The binder, a nanobody, covers a patch of strands and adjoining loops on the ubiquitin-60S ribosomal protein L40-like of Protopterus annectens, where hydrophobic side chains lie among polar and charged ones.

Target: MGKIFQVFVIGIKNEKITLDVAESETQFKSTTVGNVKKLQDRVPGFSECRLLFADTQLEDDKTLSNYGIEDKSTLTTILMLPGGFTPTV

Starting nanobody: DVQLVESGGGLVQAGGSLGLSCAASGTIFSINLMGWYRQAPGKQREMVATSLSDGSTYYADSAKGRFTISRDNAKNTVYLQMNSLKPEDTAVYYCNYRVQRNKYDVDIYWGQGTQVTVSS

In silico complex, binder last:
Amino acid sequence: MGKIFQVFVIGIKNEKITLDVAESETQFKSTTVGNVKKLQDRVPGFSECRLLFADTQLEDDKTLSNYGIEDKSTLTTILMLPGGFTPTV
Amino acid sequence: DVQLVESGGGLVQAGGSLGLSCAASGTIFSINLMGWYRQAPGKQREMVATSLSDGSTYYADSAKGRFTISRDNAKNTVYLQMNSLKPEDTAVYYCNYRVQRNKYDVDIYWGQGTQVTVSS
Repeated sequence: MGKIFQVFVIGIKNEKITLDVAESETQFKSTTVGNVKKLQDRVPGFSECRLLFADTQLEDDKTLSNYGIEDKSTLTTILMLPGGFTPTV
Repeated sequence: DVQLVESGGGLVQAGGSLGLSCAASGTIFSINLMGWYRQAPGKQREMVATSLSDGSTYYADSAKGRFTISRDNAKNTVYLQMNSLKPEDTAVYYCNYRVQRNKYDVDIYWGQGTQVTVSS
């Protein structure tokens, strides 16, 4: 088994979620923040979740390497809408 | 280690106002996130307002326009001014302190909570 490159995410309820991002450093570094958000098995409709690394809010189209995020780095959420799916009209 | 002490909760009539405070003591980091969460019976804990140490503030939609978060960095204290209170605001309000110590470590502290009850 090769090494799995991971990040941790601290959710709203102080839960620590492990995300398996990639099996190579090259793939890990090129992974976007938006793709990291897709790894989390969350209810559809939470499109406004924001992630922080240190004091920096992360942009979805930037890569992990753009922020210096490494294997086993920890990210934090700051804006997650409560509840679930809200039907339109 | 950090200790958080909330105060200011209580009973208030609908339409009233209430101010909460939360003082942090112990090992305080200059880069931190302090905020307020609430949990009503049978509901999930939700963010109400968050203040970053750089002065940025964030509010849940339910709080916008009615609640104001502020902080006093000299006292390491965060405040929540709640105006135009509704019975739906009834909950235990928790102070939260988050600090990213390095790339790998985030420390998270919670207060014990203060009850806010809004009567109709």

All structures and binding effects here are computed estimates, not measurements. Numbering is sequential along each chain, rather than by an antibody scheme. Each candidate mutates the baseline, the best nanobody so far, and is discarded unless it improves on it.

Q: In CDR3, Lys103 forms a salt bridge with the target's Glu70, lies against Phe53 and hydrogen-bonds to the backbones of Gly68 and Thr74. Binder Val106 rests on the target's Ile10 and Thr74. Is Lys103Leu with Val106Gly predicted to bind more strongly than the baseline?

A: No, much more weakly, with no reliable pose. Lost charge and lost packing could both contribute.

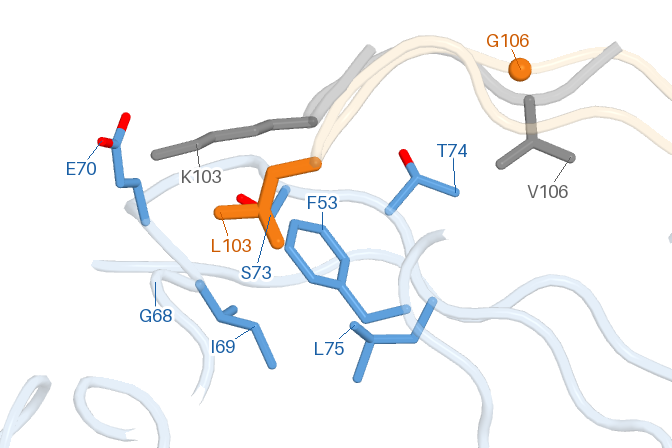
Lys103Leu and Val106Gly on the baseline pose near the target's Phe53, Glu70 and Thr74, with old side chains gray, new ones orange and target residues blue. Only one of the repeated predictions is pictured each time, with dashes for its possible hydrogen bonds; some don't hold up in repeat predictions, and the text doesn't count them.

Q: What is the predicted effect of Lys103Phe, an aromatic ring beside the target's Phe53 and Glu70?

A: Decline, a large one. The binder's placement becomes uncertain. Any ring packing apparently cannot replace lysine's polar bonds.

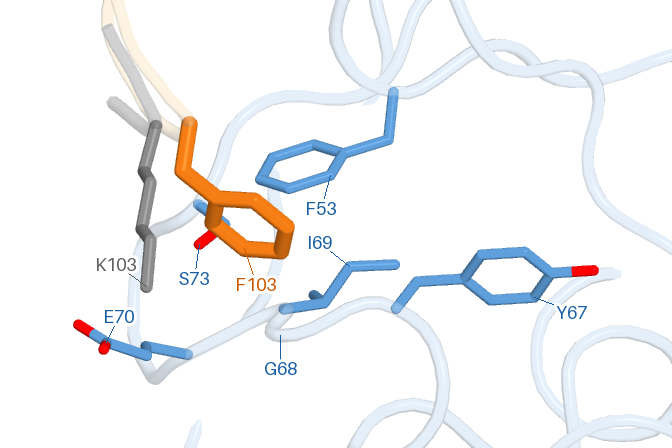
Lys103Phe on the baseline pose, near the target's Phe53 and Glu70.

Q: Would Lys103Leu alone, at the same site, be expected to weaken or strengthen binding?

A: Weaken it, most likely, again without a dependable pose. The loss is smaller than with Val106Gly included, suggesting that the valine contributes too.

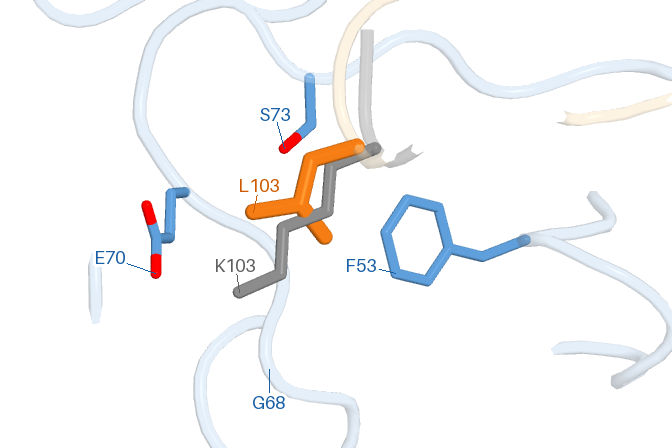
Lys103Leu beside the target's Phe53, Gly68 and Glu70.

Q: Is Lys103Gly, which removes the side chain that reaches the target's Glu70, a stronger binder in the model?

A: No, far weaker, and its position is unresolved. Glycine offers neither charge nor packing and may loosen the loop.

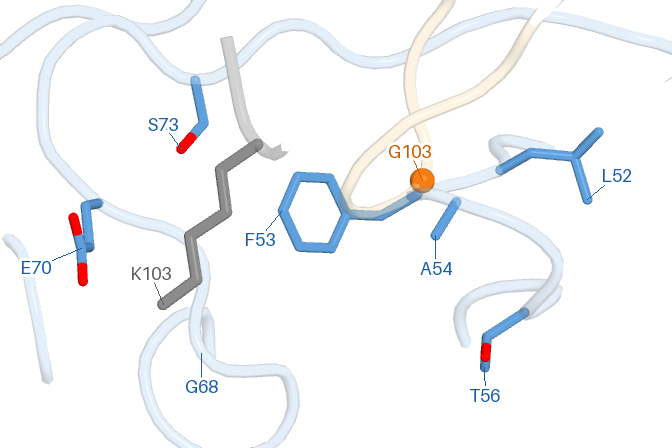
Lys103Gly on the baseline pose, near the target's Phe53 and Glu70.

Q: What is the computed consequence of Lys103Met, which keeps a long, flexible chain at that spot?

A: Decline, with no trustworthy pose. Methionine mimics lysine's shape, so the missing positive charge is the likely problem, as with every replacement here.

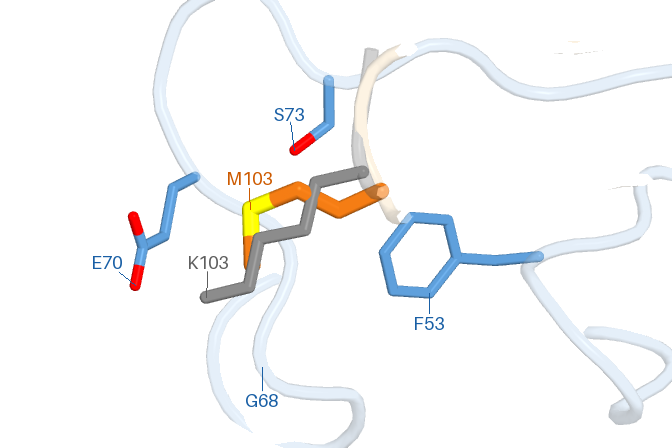
Lys103Met beside the target's Phe53, Gly68 and Glu70.

Q: Arg98 in CDR3 hydrogen-bonds to the backbones of the target's Gly11 and Thr77, while binder Val106 covers Ile10 and Thr74. Would Arg98Trp with Val106Trp be predicted to bind more weakly or more strongly?

A: Much more weakly, most likely. No convincing complex emerges. The large rings may crowd the strands, though neither can be blamed individually.

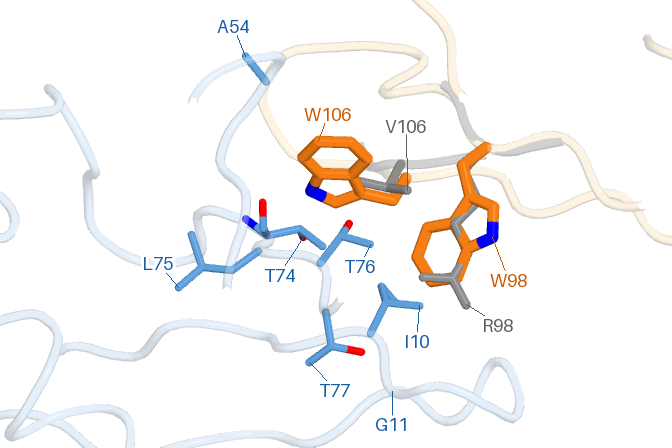
Arg98Trp and Val106Trp on the baseline pose, near the target's Ile10, Gly11 and Thr77.

Q: Also in CDR3, Gln100 touches the target's Ala54 and bonds to the Thr74 backbone, and binder Ile108 lies against Ile10 and Asn14. Does Gln100Asp with Ile108Leu strengthen predicted binding?

A: No, it weakens it greatly and leaves the pose uncertain. Aspartate is shorter and cannot donate glutamine's hydrogen bonds, but leucine's different branching could also matter.

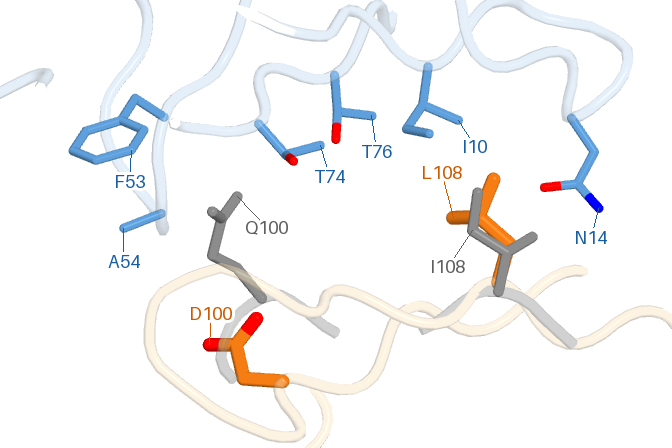
Gln100Asp and Ile108Leu on the baseline pose, near the target's Ile10, Ala54 and Thr74.

Q: Leu33 in CDR1 sits against the target's Ile78, and binder Arg98 reaches the Gly11 and Thr77 backbones. What is the modelled effect of Leu33Ile with Arg98His?

A: Improvement, and both enter the baseline. Ile33 meets the target's Leu52, and His98 hydrogen-bonds to its Asn14. The compact histidine may fit better, though the two effects are not separated.

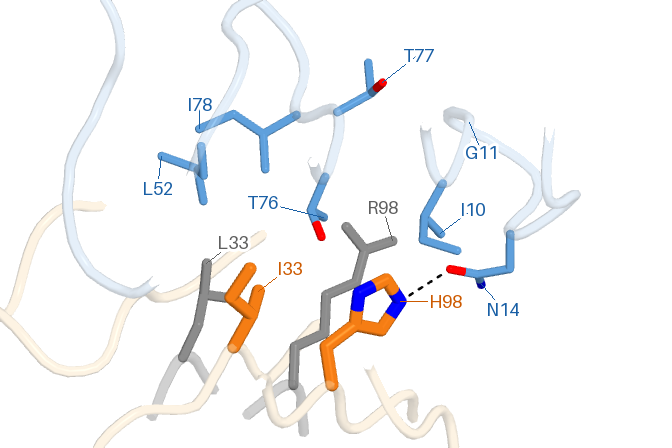
Leu33Ile and Arg98His near the target's Asn14, Leu52 and Ile78.

Q: Tyr58 in CDR2 hydrogen-bonds to the target's Gln57 and leans on Ile78 and Leu81. Would Tyr58Phe be expected to bind more weakly or more strongly?

A: Probably neither, so tyrosine stays. Phenylalanine loses the hydrogen bond and lies against the target's Arg50 and Ile78. The hydroxyl seems to add little.

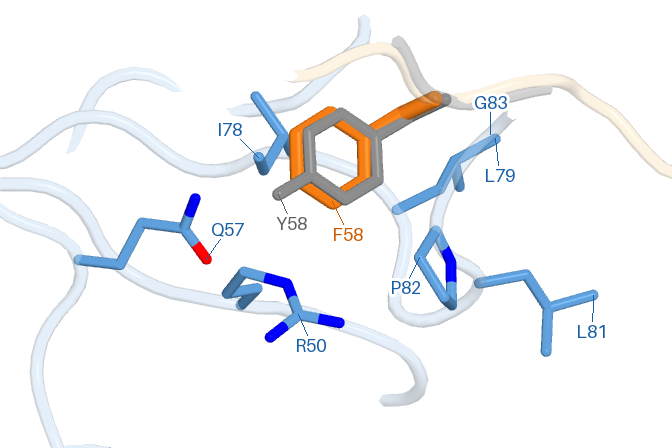
Tyr58Phe beside the target's Arg50, Gln57 and Ile78.

Q: Asn96 in CDR3 only grazes the target's Asn14. Is Asn96Arg predicted to be a stronger binder?

A: No, far weaker, with no reliable placement. Such a light contact hardly explains this, but there may be little room for a long side chain.

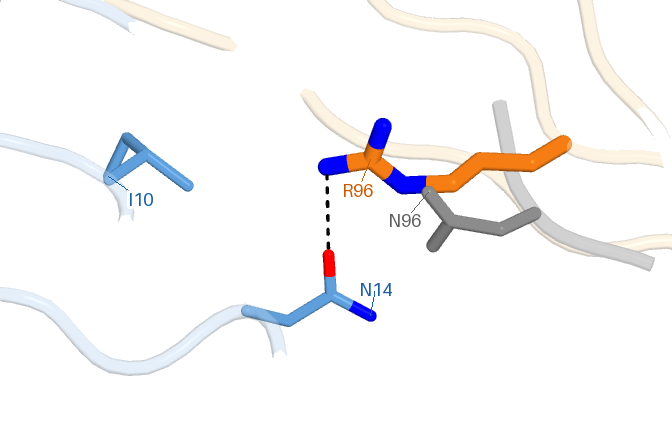
Asn96Arg near the target's Ile10 and Asn14.

Q: Binder Ile33 touches the target's Leu52, and binder Tyr58 contacts Gln57, Ile78 and Leu81. What is the computed consequence of Ile33Leu with Tyr58Ser?

A: Improvement, and this becomes the baseline. The restored Leu33 only brushes the target's Leu52, Thr76 and Ile78, while Ser58 hydrogen-bonds to its Leu79 backbone. That bond may outweigh the lost ring, although serine is not tested alone.

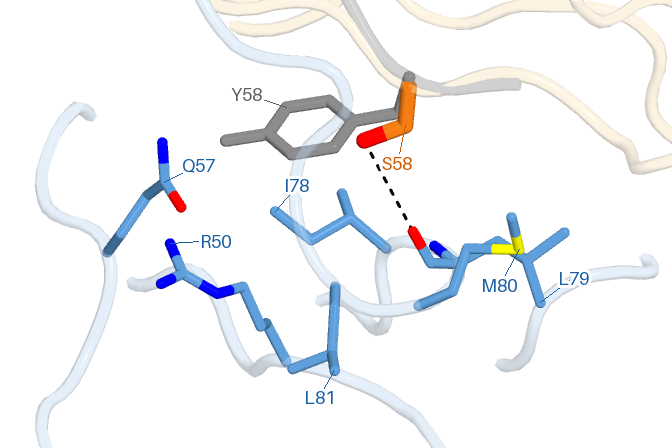
Tyr58Ser near the target's Gln57, Ile78 and Leu79.

Q: Tyr104 in CDR3 hydrogen-bonds to the target's Glu70, lies along Lys72 and makes a backbone hydrogen bond with Thr74. Would Tyr104Glu weaken or strengthen modelled binding?

A: Weaken it greatly, most likely, and the pose becomes doubtful. Glutamate gives up the ring and probably repels the target's Glu70.

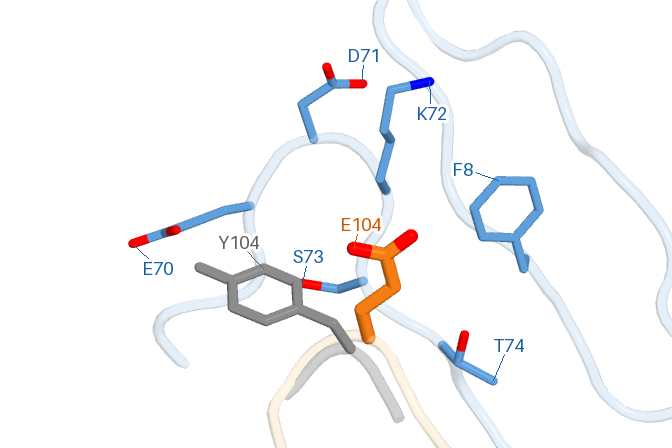
Tyr104Glu beside the target's Glu70, Lys72 and Thr74.

Q: In CDR2, Ser53 hydrogen-bonds to the target's Asp55, while Ser56 bonds to its Gln57 and touches Phe85. Is Ser53Asn with Ser56Asn predicted to bind more strongly?

A: No, more weakly. The asparagines merely skim Asp55 and Gln57, and binder Asn32 also loses its bond to Asp55. One or both amides presumably have the wrong geometry.

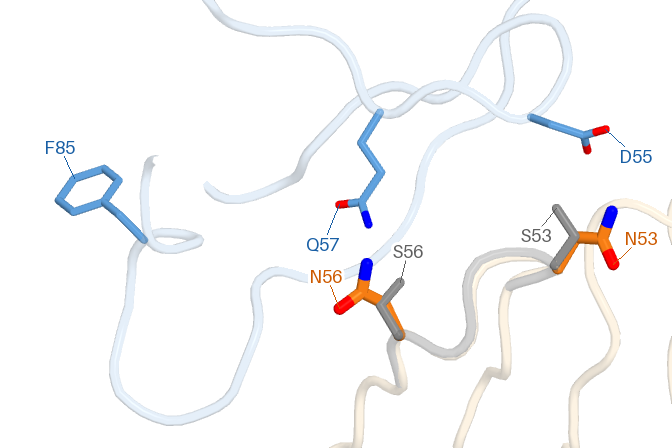
Ser53Asn and Ser56Asn near the target's Asp55, Gln57 and Phe85.

Q: Binder Val106 rests on the target's Ile10 and Thr74. What is the predicted effect of Val106Phe?

A: Decline, a steep one, with the complex poorly defined. Together with the glycine and tryptophan candidates, this suggests a space suited to a modest hydrophobic side chain.

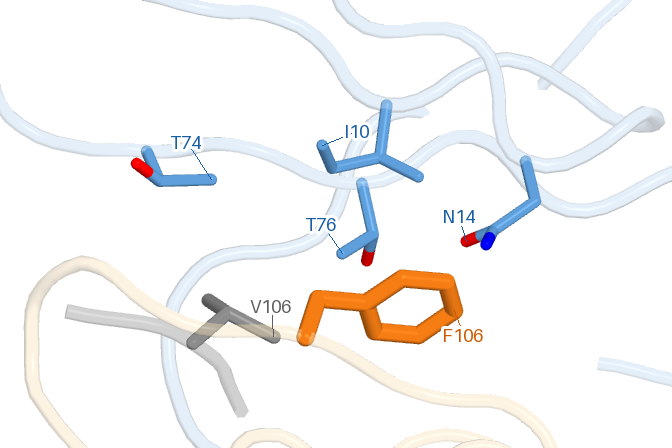
Val106Phe beside the target's Ile10 and Thr74.

Q: Binder Ser53 bonds to the target's Asp55, and binder Asn96 now hydrogen-bonds to Asn14. Would Ser53His with Asn96Ser be expected to weaken or strengthen binding?

A: Weaken it, most likely. His53 touches Asp55 without bonding, and Ser96 scarcely reaches Asn14. Binder Leu33 gains contact with the target's Leu52, but binder Asn32 and Tyr37 lose their bonds to Asp55 and the Ile12 backbone. The thinner polar network may explain the decline, and either mutation could be responsible.

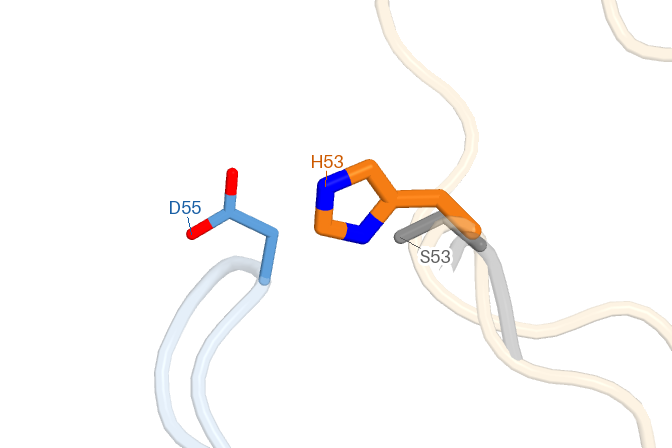
Ser53His beside the target's Asp55.

Q: Does Ser53Arg, replacing the serine that bonds to the target's Asp55, give a stronger predicted binder?

A: Yes, stronger, and it joins the baseline. Arginine lies against Asp55 and forms a salt bridge with it. Its full positive charge, which asparagine lacks and histidine usually lacks, probably accounts for the gain.

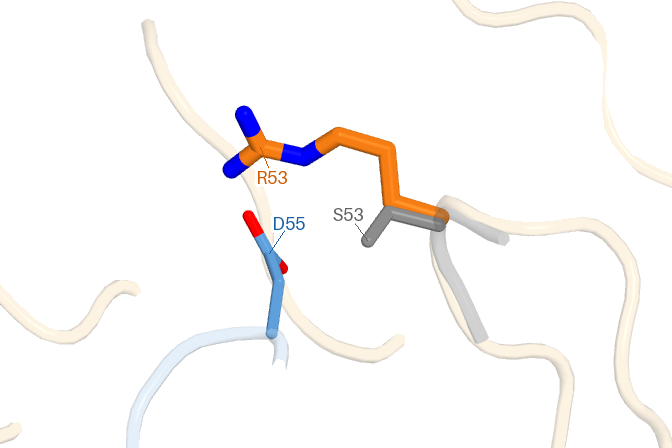
Ser53Arg beside the target's Asp55.

Q: Binder Asn96 hydrogen-bonds to the target's Asn14. What is the modelled consequence of Asn96His?

A: Decline, and a large one. The nanobody shifts, and His96 meets the target's Ile12 instead. Binder Leu33 and His98 gain contacts with the target's Leu52 and Thr76, but framework Tyr37, Gln44 and Met47 lose theirs with Ile12, Lys13 and Leu79, respectively. Like arginine, histidine may be too bulky here.

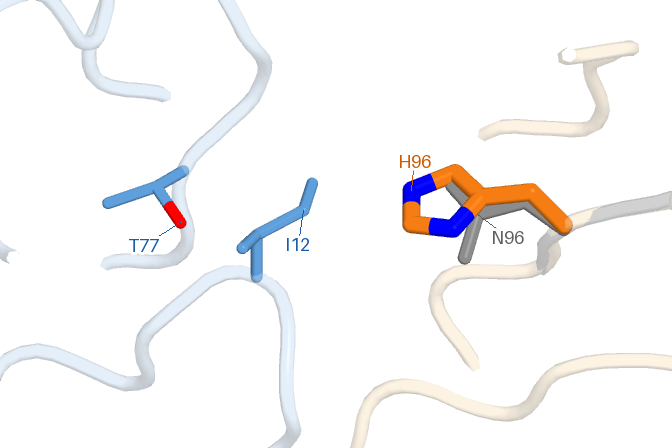
Asn96His near the target's Ile12 and Thr77, with the old binder laid onto the new pose.

The best design carries Ser53Arg, Tyr58Ser and Arg98His. Its modelled interface is confident, and it is predicted to bind far better than the starting nanobody.

Final nanobody: DVQLVESGGGLVQAGGSLGLSCAASGTIFSINLMGWYRQAPGKQREMVATSLRDGSTSYADSAKGRFTISRDNAKNTVYLQMNSLKPEDTAVYYCNYHVQRNKYDVDIYWGQGTQVTVSS

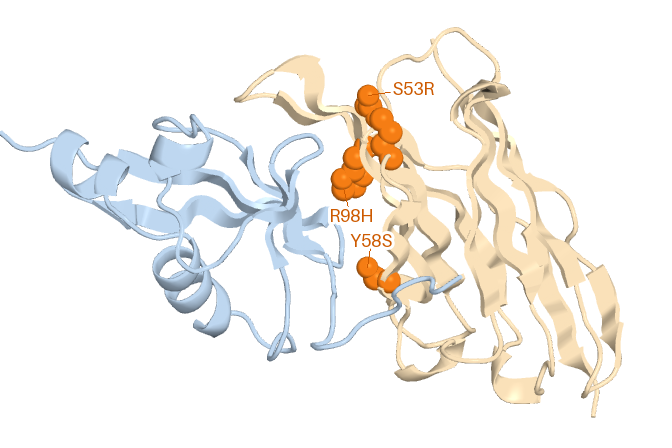
The whole final complex, with the target pale blue, the binder pale orange and side chains that differ from the start as orange spheres.

The predictions favor positive charge opposite the target's acidic residues: Lys103 for Glu70 and Arg53 for Asp55. Binder Tyr104 also serves Glu70, and with Gln100 and Lys103 it holds CDR3 against the target's Thr74. The target's Ile10 appears to suit moderate aliphatic side chains, Val106 and Ile108, and its Asn14 the hydrogen-bonding Asn96 and His98. In CDR2, small hydroxyls at 56 and 58 reach the target's Gln57 and Leu79 backbone, while framework Tyr37, Gln44 and Met47 engage the loops at Ile12, Lys13 and Leu79. In the binder, the predictions argue against an uncharged residue at 103, an acid at 104, extra bulk at 96, and either a ring or glycine at 106.